User: The site I'm looking at on asparagine synthetase B is mostly loops, with lysines and arginines beside aromatic rings, so a binder faces both positive charge and greasy surface. How does a 63-residue minibinder handle that?

Target, possibly one domain of the protein: MKRLFALSALVLTMVFTTNATAQKFPGLDKSPADIASQPSSYKISKKNIRVVYSRPQLKGRLVKDLAPAGKVWRTGANEAAEITFYADTNFGGKKVTAGTYSLFSIPGDKQWTVILNKNLNQWGAYSYEEDADVVRVTGKVSKNKESLEAFSITFTDTDMVMGWGTTLVSVPYAVSM

Starting binder: MEKELVAVPFVDDVDDEYEAYEEAKQILKEEFGLENLTYSDLEVTLKEAEDGVYLYFKAPVEV

Backbone model:
């Protein structure tokens, strides 16, 4: 409560009582946060790459309406996705120094632009600054046989793959030894 | 075309921008009779106000 005056009055009458204030916690996200790792197997604890992102659902909507072509998109929902490389990595044909970056996307028809940006802790893409881009790489668009209700990221042996609806976007990677 | 402005509060509870968009669509339908809007039809801005953070949705209005 934001009314200090009511609290003051209650404190005077409750001098000998315990403060029974319950701790408030956020509810569950409608677009839950999740982690995608390389290697993707949960049986392998040493990871080379980790993506933290939120997973919006289609709910009868179209990917093109939720992630419009030509606009910088947070690669998920709520907070912009963040990708951590624990070793120097060739990502989409570009050398990327180990570290954490915000992961933005610009949707397109045959390809998406996938962006690593040095500014972290961004909500949405509203404060996106192009001058902080580290690399821009191409993700190739293909179609999945199934429609993915929730936005998903996974790693194969060769690619980071993002999927939503029937849209797949693949960015090749190679981790340095 | 004119635009109707709807402010949806973005509170500390973890509300999703896409959920705020659904609420904005409902308000635009109920208050202004605008139907069949898509996320791409709306202009969305995030602004801090003294009492919290808000998402502002602007929709086209057909005359």
């Amino acid at each position: 409560m934001k009314r200090l005056f009511a609290l003051s009055a209650l404190v005077l009458t409750m001098v000998f009582t315990t403060n029974a204030t319950a701790q408030k916690f956020p509810g569950l996200d409608k677009s839950p946060a999740d982690i995608a790792s390389q290697p993707s197997s949960y049986k392998i604890s040493k990871k080379n790459i980790r993506v933290v992102y939120s997973r919006p659902q289609l709910k009868g909507r179209l990917v093109k309406d939720l992630a419009p072509a030509g606009k910088v998109w947070r690669t998920g929902a709520n907070e912009a996705a963040e990708i951590t490389f624990y070793a120097d990595t060739n990502f989409g044909g570009k050398k990327v120094t180990a570290g954490t970056y915000s992961l933005f996307s610009i949707p397109g028809d045959k390809q998406w632009t996938v962006i690593l940006n040095k500014n972290l802790n961004q909500w949405g893409a509203y404060s996106y600054e192009e001058d902080a881009d580290v690399v821009r790489v191409t993700g190739k668009v293909s179609k999945n046989k199934e429609s993915l209700e929730a936005f998903s990221i996974t790693f194969t042996d060769t690619d980071m793959v993002m999927g939503w609806g029937t849209t797949l976007v693949s960015v090749p990677y190679a981790v340095s030894m | 075309m004119e635009k109707e402005l709807v402010a949806v509060p973005f509170v500390d509870d973890v509300d999703d921008e896409y959920e705020a968009y659904e609420e904005a669509k409902q308000i635009l339908k109920e208050e202004f009779g605008l139907e069949n809007l898509t996320y791409s039809d709306l202009e969305v801005t995030l602004k801090e106000a003294e009492d919290g953070v808000y998402l502002y949705f602007k929709a086209p209005v057909e005359v």

Reply: The complexes are modeled and every binding outcome is predicted from them, so nothing here is measured. At the start, the binder's first helix pairs Glu17, Glu19 and Glu22 with target Arg74, Lys59 and Arg61, respectively, and sets Tyr18 among target Pro56, Leu66 and Ala77. Binder strand residues Val44, Leu46 and Leu55 gather around target Tyr126.

User: Binder loop residue Ser40 only grazes target Lys64, Asp65 and Pro68. Indicate whether S40A raises, lowers, or preserves predicted binding.

Reply: Preserves it, so the starting design remains the current lead. Ala40 rests against target Pro68 and binder Leu46 reaches target Trp123, apparently adding little.

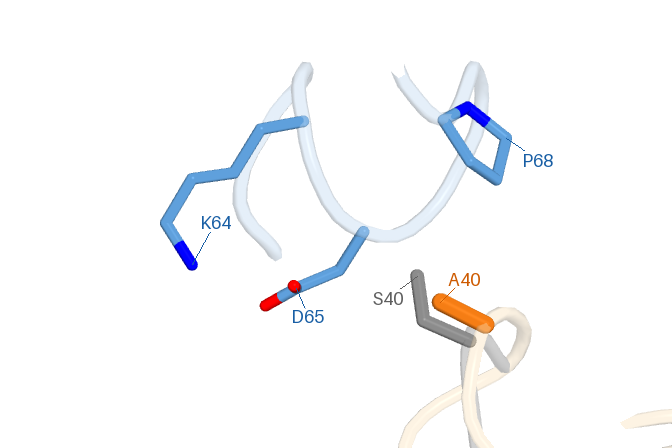
S40A near target Lys64, Asp65 and Pro68, with the old side chain gray, the new one orange and target residues blue. Here and below, any dashes link polar atoms that lie close in one sampled model; the text counts only contacts that most of the models share.

User: In the binder's loops, Val14 has no steady partner, while Asp16 touches target Lys30 and hydrogen-bonds to Ser31. Tell me whether V14N and D16W, with S40Q, affect binding.

Reply: They seem to: predicted binding weakens. No reliable pose emerges. Replacing a hydrogen-bonding aspartate with bulky tryptophan may be responsible, but the mutations can't be separated.

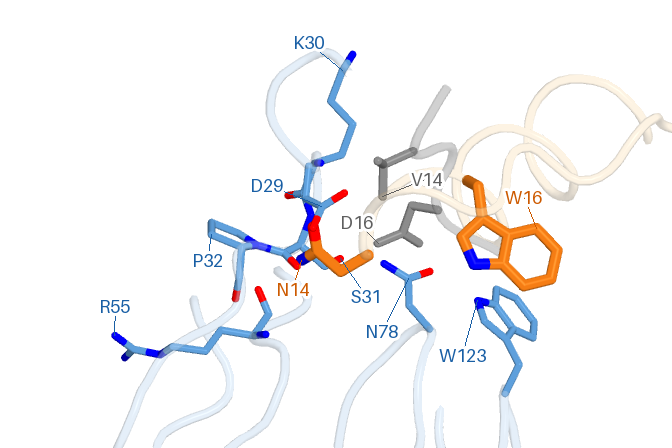
V14N and D16W, overlaid on the earlier pose, near target Asp29, Lys30 and Ser31.

User: Binder loop residue Asp13 brushes target Pro26, and Thr45 on the second strand has no lasting contact. State whether D13F and T45S, with V14N and S40A, are favourable or unfavourable.

Reply: Favourable in the prediction, and all four carry forward. The pose shifts, Phe13 lies against target Trp123, and Ala40 meets target Pro68 while its backbone bonds to Lys71. Asn14 has no steady partner, and Ser45 skims target Tyr126. The new aromatic pairing plausibly helps by burying hydrophobic surface, though it isn't tested alone.

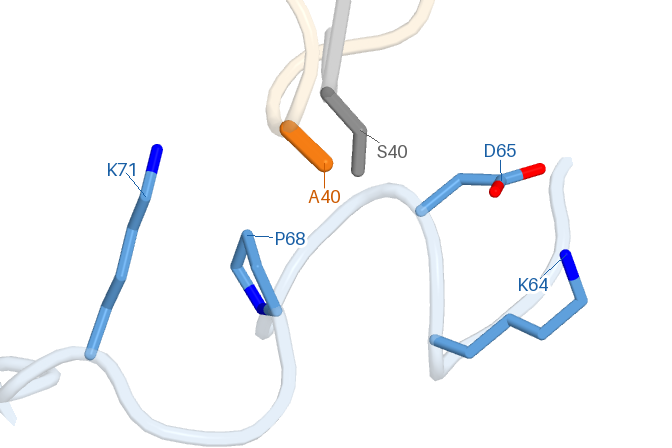
S40A beside target Lys64, Asp65, Pro68 and Lys71.

User: Binder loop residue Tyr39 touches target Leu66 and Pro68 and hydrogen-bonds to Arg74, Tyr126 and the Asp65 backbone. Binder strand residues Pro9 and Tyr56 make no steady contact. Is the P9L, Y39Q, Y56F variant going to bind worse?

Reply: No, it is predicted to bind better and becomes the current lead. Gln39 keeps only the Pro68 contact, but the binder repositions. Its Asp16 leaves target Lys30 and Ser31 for salt bridges with Lys59 and Arg61, and its Asn14 bonds backbone to backbone with target Lys30. Those gains may outweigh the tyrosine's lost contacts.

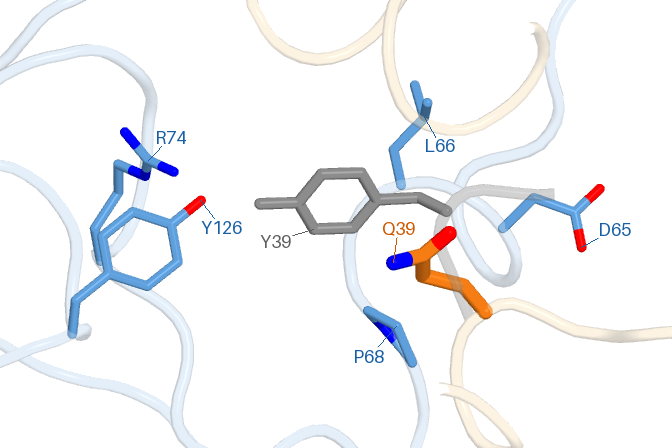
Y39Q among target Asp65, Leu66, Pro68, Arg74 and Tyr126.

User: Binder helix residue Glu19 forms a salt bridge with target Lys59. Does E19D weaken binding?

Reply: Yes, predicted binding falls sharply, and the model cannot place the binder with confidence. Aspartate keeps the charge but is one carbon shorter, so reach probably matters. It also suits a helix less well.

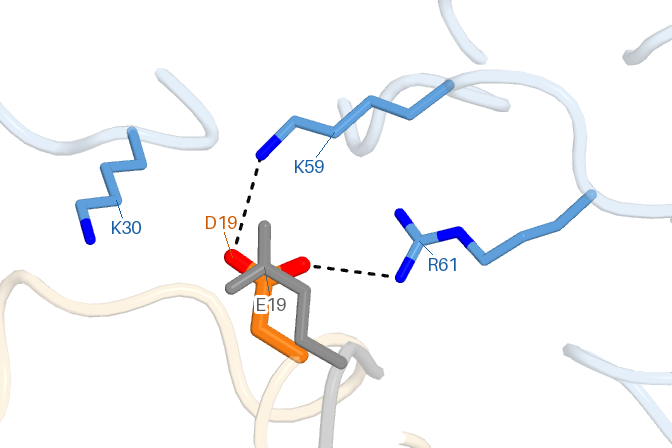
E19D near target Lys30, Lys59 and Arg61.

User: Binder Phe13 touches target Trp123, and Asn14 meets target Asp29 and Lys30. Binder loop residue Leu37, like Phe56, lacks a steady partner. Indicate whether F13D, N14A, L37I and F56Y raise, lower, or preserve binding.

Reply: They lower it greatly in the prediction, leaving no dependable pose. Losing the ring against Trp123 is one plausible cause among four changes.

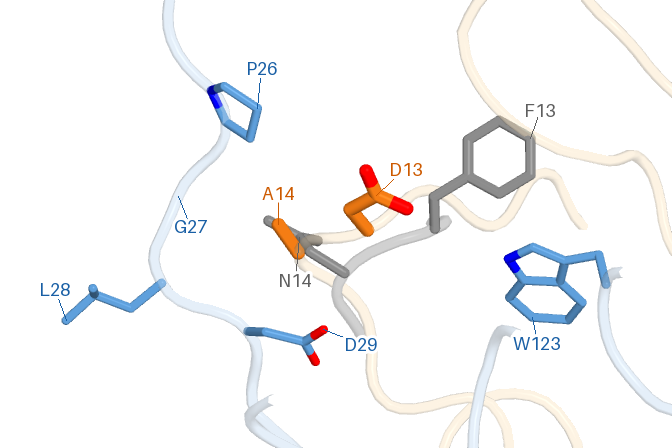
N14A and F13D near target Pro26, Asp29 and Trp123.

User: On the binder helix, Tyr18 nestles among target Pro56, Leu66 and Ala77 and hydrogen-bonds to Trp73 and the Gly76 backbone. Tyr21 skims target Asp65, Leu66, Arg74 and Tyr126. Tell me whether Y18E and Y21D, with F13I and A40Q, affect binding.

Reply: They seem to: computed binding is far weaker. The placement is uncertain, but putting a carboxylate in Tyr18's largely nonpolar niche would likely be costly.

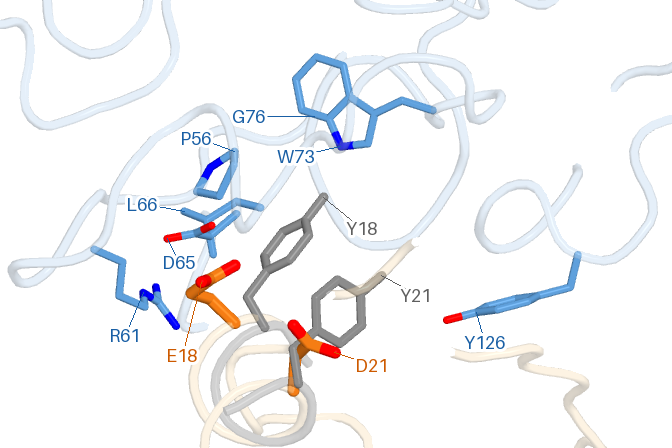
Y18E and Y21D, overlaid on the earlier pose, near target Pro56, Leu66, Trp73 and Tyr126.

User: Binder helix residue Glu17 pairs with target Arg74, touches Trp123 and hydrogen-bonds to Tyr126, which binder Val44 also contacts. State whether E17F and V44S, with N14R and Y21H, are favourable or unfavourable.

Reply: Strongly unfavourable, by prediction. Without a trustworthy pose, I can only infer that losing the salt bridge and some nonpolar cover for Tyr126 contributes.

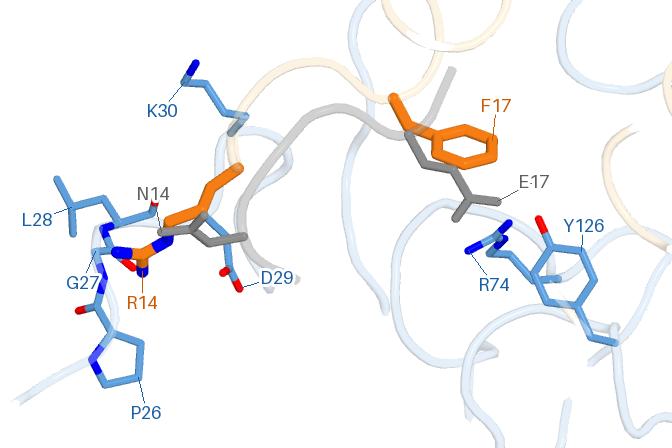
N14R and E17F, overlaid on the earlier pose, near target Asp29, Lys30, Arg74 and Tyr126.

User: Leu46, on the binder's second strand, leans on target Tyr126. Is the L46M variant going to bind worse?

Reply: No, modelled binding improves, making this the current lead. Met46 keeps that contact as the pose shifts. Binder Glu17 now hydrogen-bonds to target Trp123 instead of pressing against it, and binder Tyr21 settles against target Leu66. Flexible methionine may let the surfaces fit more closely.

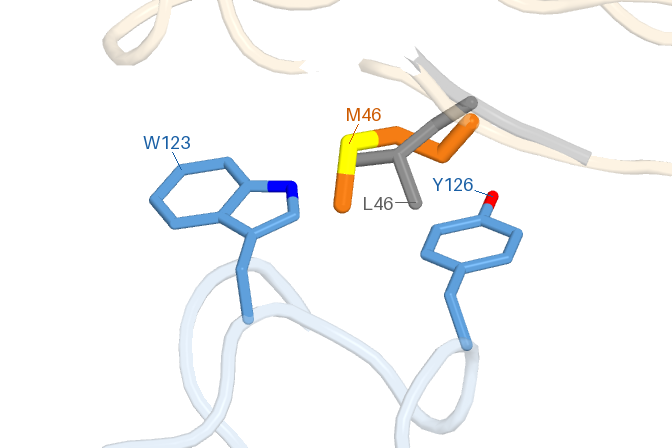
L46M beside target Trp123 and Tyr126.

User: Binder Tyr18 still fills its niche, and the Ala40 backbone bonds to target Lys71. Do Y18K and A40Q weaken binding?

Reply: Yes, severely in the prediction, and no clear pose survives. Both charges have now fared badly at position 18, suggesting that the ring matters, although both variants also carry A40Q.

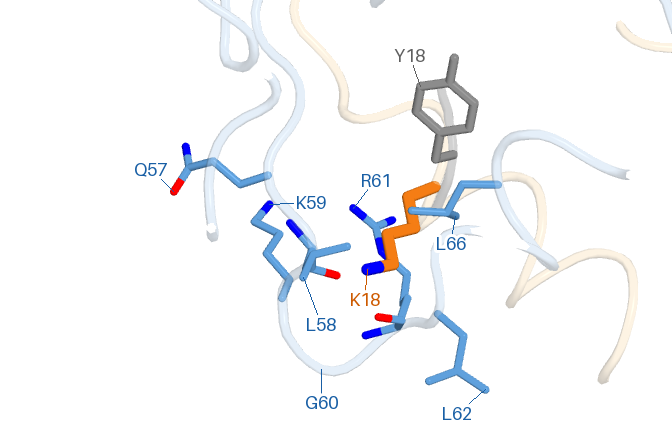
Y18K, overlaid on the earlier pose, near target Lys59, Arg61 and Leu66.

User: Binder Phe13 and Gln39 touch target Trp123 and Pro68, respectively, while binder helix residues Lys29 and Glu31 have no steady partners. Indicate whether F13P, K29V, E31R and Q39H raise, lower, or preserve binding.

Reply: They lower predicted binding a great deal. His39 adds hydrogen bonds to target Asp65 and Lys71, but Pro13 hardly reaches target Trp123, and binder Glu17 loses its hydrogen bond there. A looser hold on that tryptophan may outweigh the gains.

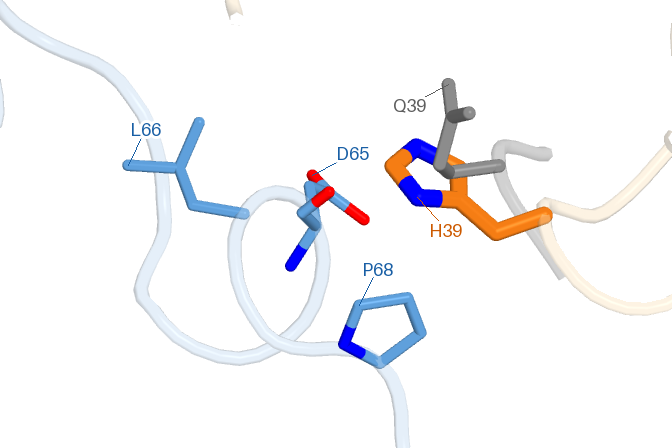
Q39H beside target Asp65, Leu66 and Pro68.

User: Binder helix residue Tyr21 rests on target Leu66. Tell me whether Y21M affects binding.

Reply: It seems to: predicted binding weakens drastically. Met21 finds no stable contact, the pose moves, and binder Glu17 loses its bond to target Trp123. The tyrosine probably helps seat the helix in a way a flexible chain cannot.

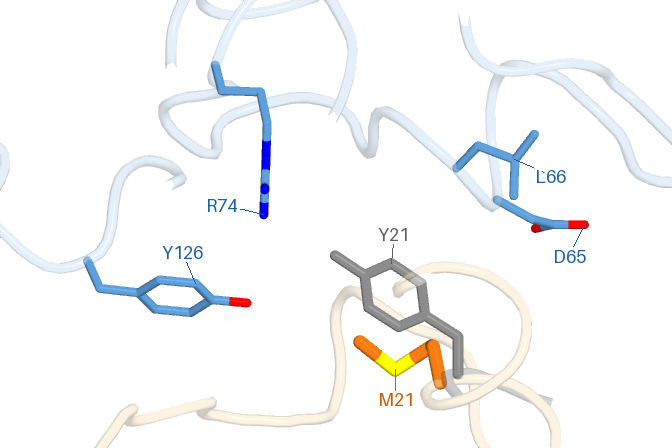
Y21M near target Asp65, Leu66, Arg74 and Tyr126.

User: Binder Glu2, in a loop, and Leu5 and Val11, on the first strand, make no lasting contact, whereas Phe13 meets target Trp123. State whether E2K, L5F, V11A and F13E are favourable or unfavourable.

Reply: Very unfavourable in the model, with the pose unresolved. A charge replacing the ring beside Trp123 is a likely cause, though the strand mutations could also disturb the fold.

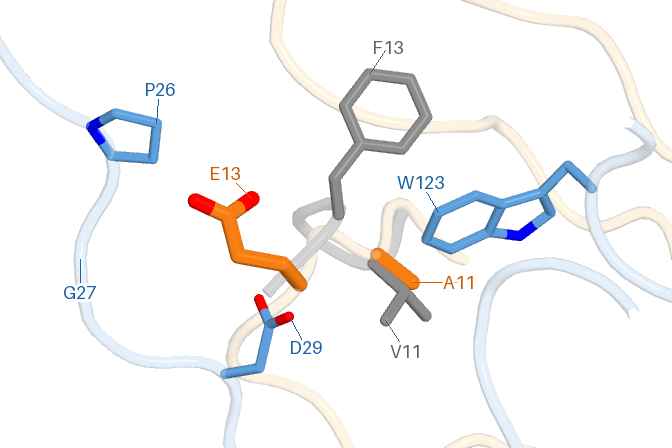
F13E and V11A, overlaid on the earlier pose, near target Pro26, Asp29 and Trp123.

User: Binder Glu17 bonds to target Arg74, Trp123 and Tyr126. Binder Met46 and Leu55 flank that tyrosine, and the backbone of loop residue Leu42 bonds to target Lys71. Is the E17I, L42Y, M46W, L55I variant going to bind worse?

Reply: Yes, it is expected to bind far worse, and it has no convincing placement. Isoleucine cannot make Glu17's polar bonds, and tryptophan may crowd Tyr126.

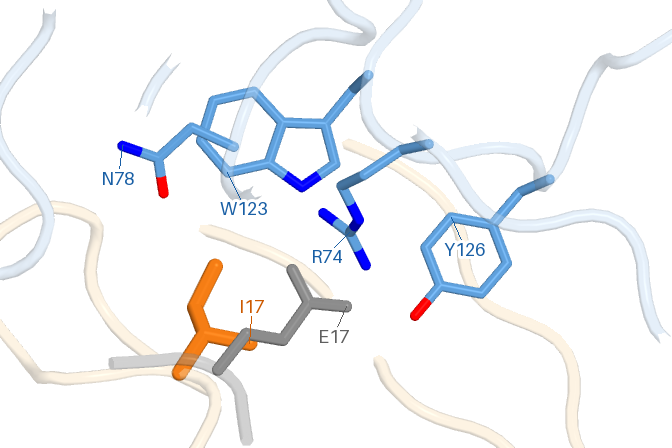
E17I, overlaid on the earlier pose, near target Arg74, Asn78, Trp123 and Tyr126.

User: Binder Phe13 and Glu19 still engage target Trp123 and Lys59. Do F13I and E19S weaken binding?

Reply: Yes, they are predicted to. Ile13 still touches Trp123, but Ser19 loses the salt bridge and only brushes target Arg61. Binder Asn14 and Glu17 lose contacts too. The missing bridge is a reasonable suspect, given E19D.

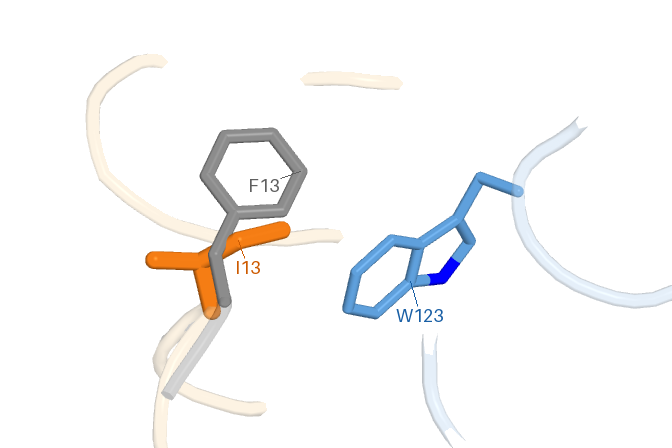
F13I beside target Trp123.

User: Binder Asp16 bridges target Lys59 and Arg61, and Gln39 touches target Pro68. Indicate whether D16E and Q39V, with F13I, raise, lower, or preserve binding.

Reply: They lower computed binding steeply. Val39 keeps the Pro68 contact, but Glu16 trades Lys59 for a hydrogen bond to target Ser31, and Ile13 slips off target Trp123. The longer acid may displace the loop, or isoleucine may anchor it less securely.

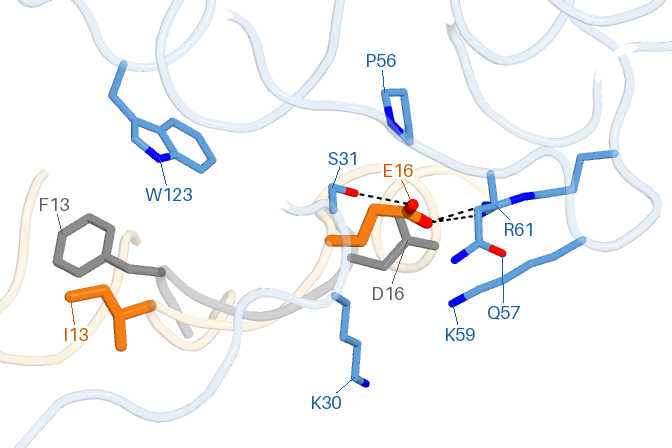
D16E and F13I near target Ser31, Lys59, Arg61 and Trp123.

User: With binder Phe13 lying against target Trp123, tell me whether F13Y alone affects binding.

Reply: It doesn't appear to in the prediction, so the current lead keeps phenylalanine. Tyr13 holds the same contact, suggesting that either ring serves. Binder Tyr21 exchanges its contact with target Leu66 for a hydrogen bond to Tyr126.

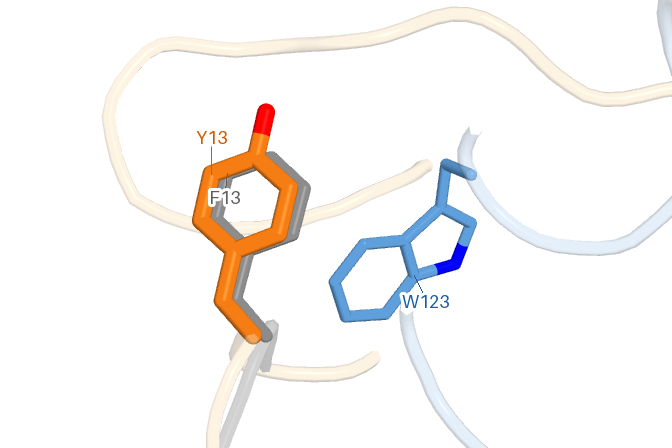
F13Y beside target Trp123.

User: Binder Val6, on the first strand, has no steady partner, and Gln39 rests on target Pro68. State whether V6T with Q39N is favourable or unfavourable.

Reply: Favourable, as predicted binding improves, and both join the current lead. Asn39 touches target Asp65 and hydrogen-bonds to its backbone, while binder Tyr21 moves from target Leu66 to bond with Tyr126. The shorter amide may fit better, though V6T could contribute.

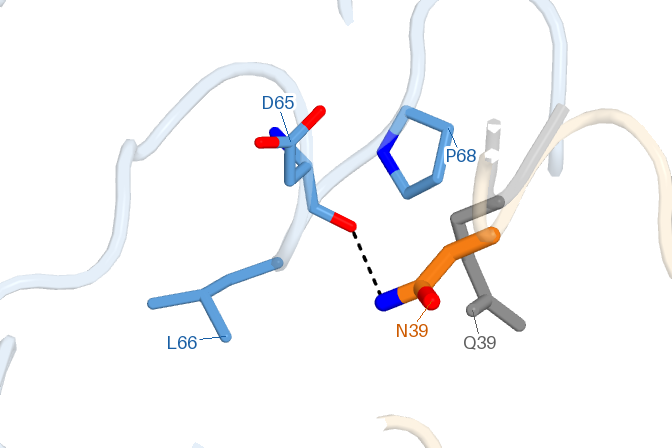
Q39N beside target Asp65, Leu66 and Pro68.

User: Binder Asn39 now holds target Asp65, and Glu19 still pairs with target Lys59. Do E19D and N39Q weaken binding?

Reply: Yes, the predicted loss is large, with no reliable pose. E19D is very damaging alone, so the shortened acid probably explains much of it.

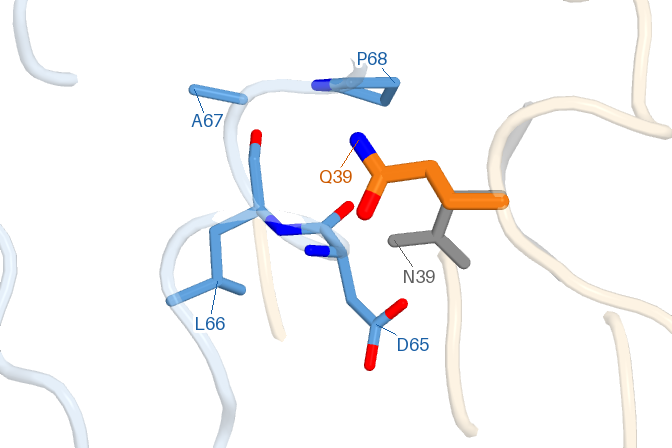
N39Q, overlaid on the earlier pose, near target Asp65, Leu66, Ala67 and Pro68.

User: Which design is best overall?

Reply: The one carrying V6T, P9L, D13F, V14N, Y39N, S40A, T45S, L46M and Y56F. It is predicted to bind far better than the start, with a confidently modeled interface.

Final binder: MEKELTAVLFVDFNDDEYEAYEEAKQILKEEFGLENLTNADLEVSMKEAEDGVYLFFKAPVEV

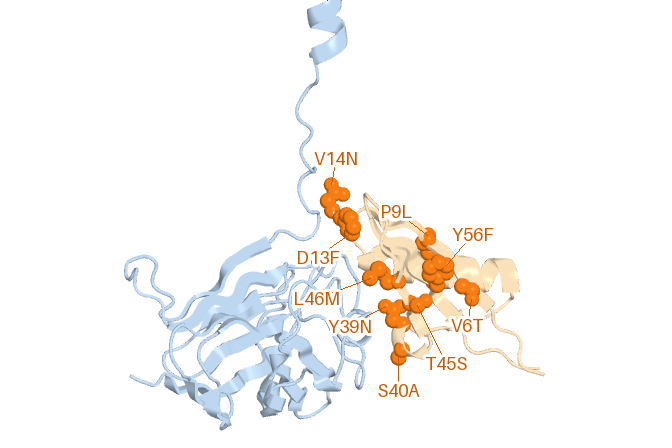
The final complex, with the target pale blue, the binder pale orange and side chains that differ from the start as orange spheres.

User: So what does this target want from a binder?

Reply: The predictions favor acids of the proper length facing its positive residues: binder Asp16 for target Lys59 and Arg61, Glu17 for target Arg74, and Glu19 for target Lys59. Binder Asp15 adds a bridge to target Lys30.

They also favor rings among those charges: phenylalanine or tyrosine at binder position 13 against target Trp123, Tyr18 among target Pro56, Leu66 and Ala77, and Tyr21 near target Leu66 and Tyr126. Nonpolar binder residues Val44, Met46 and Leu55 cover target Tyr126. In the binder loop, a compact Asn39 meets target Asp65, and the backbones of Ala40 and Leu42 hold target Lys71.

The clearest things to avoid, each tested alone, are aspartate at binder position 19 and methionine at 21. Combined mutations also argue, less directly, against acids or proline at 13, hydrophobic residues at 17, and either charge at 18.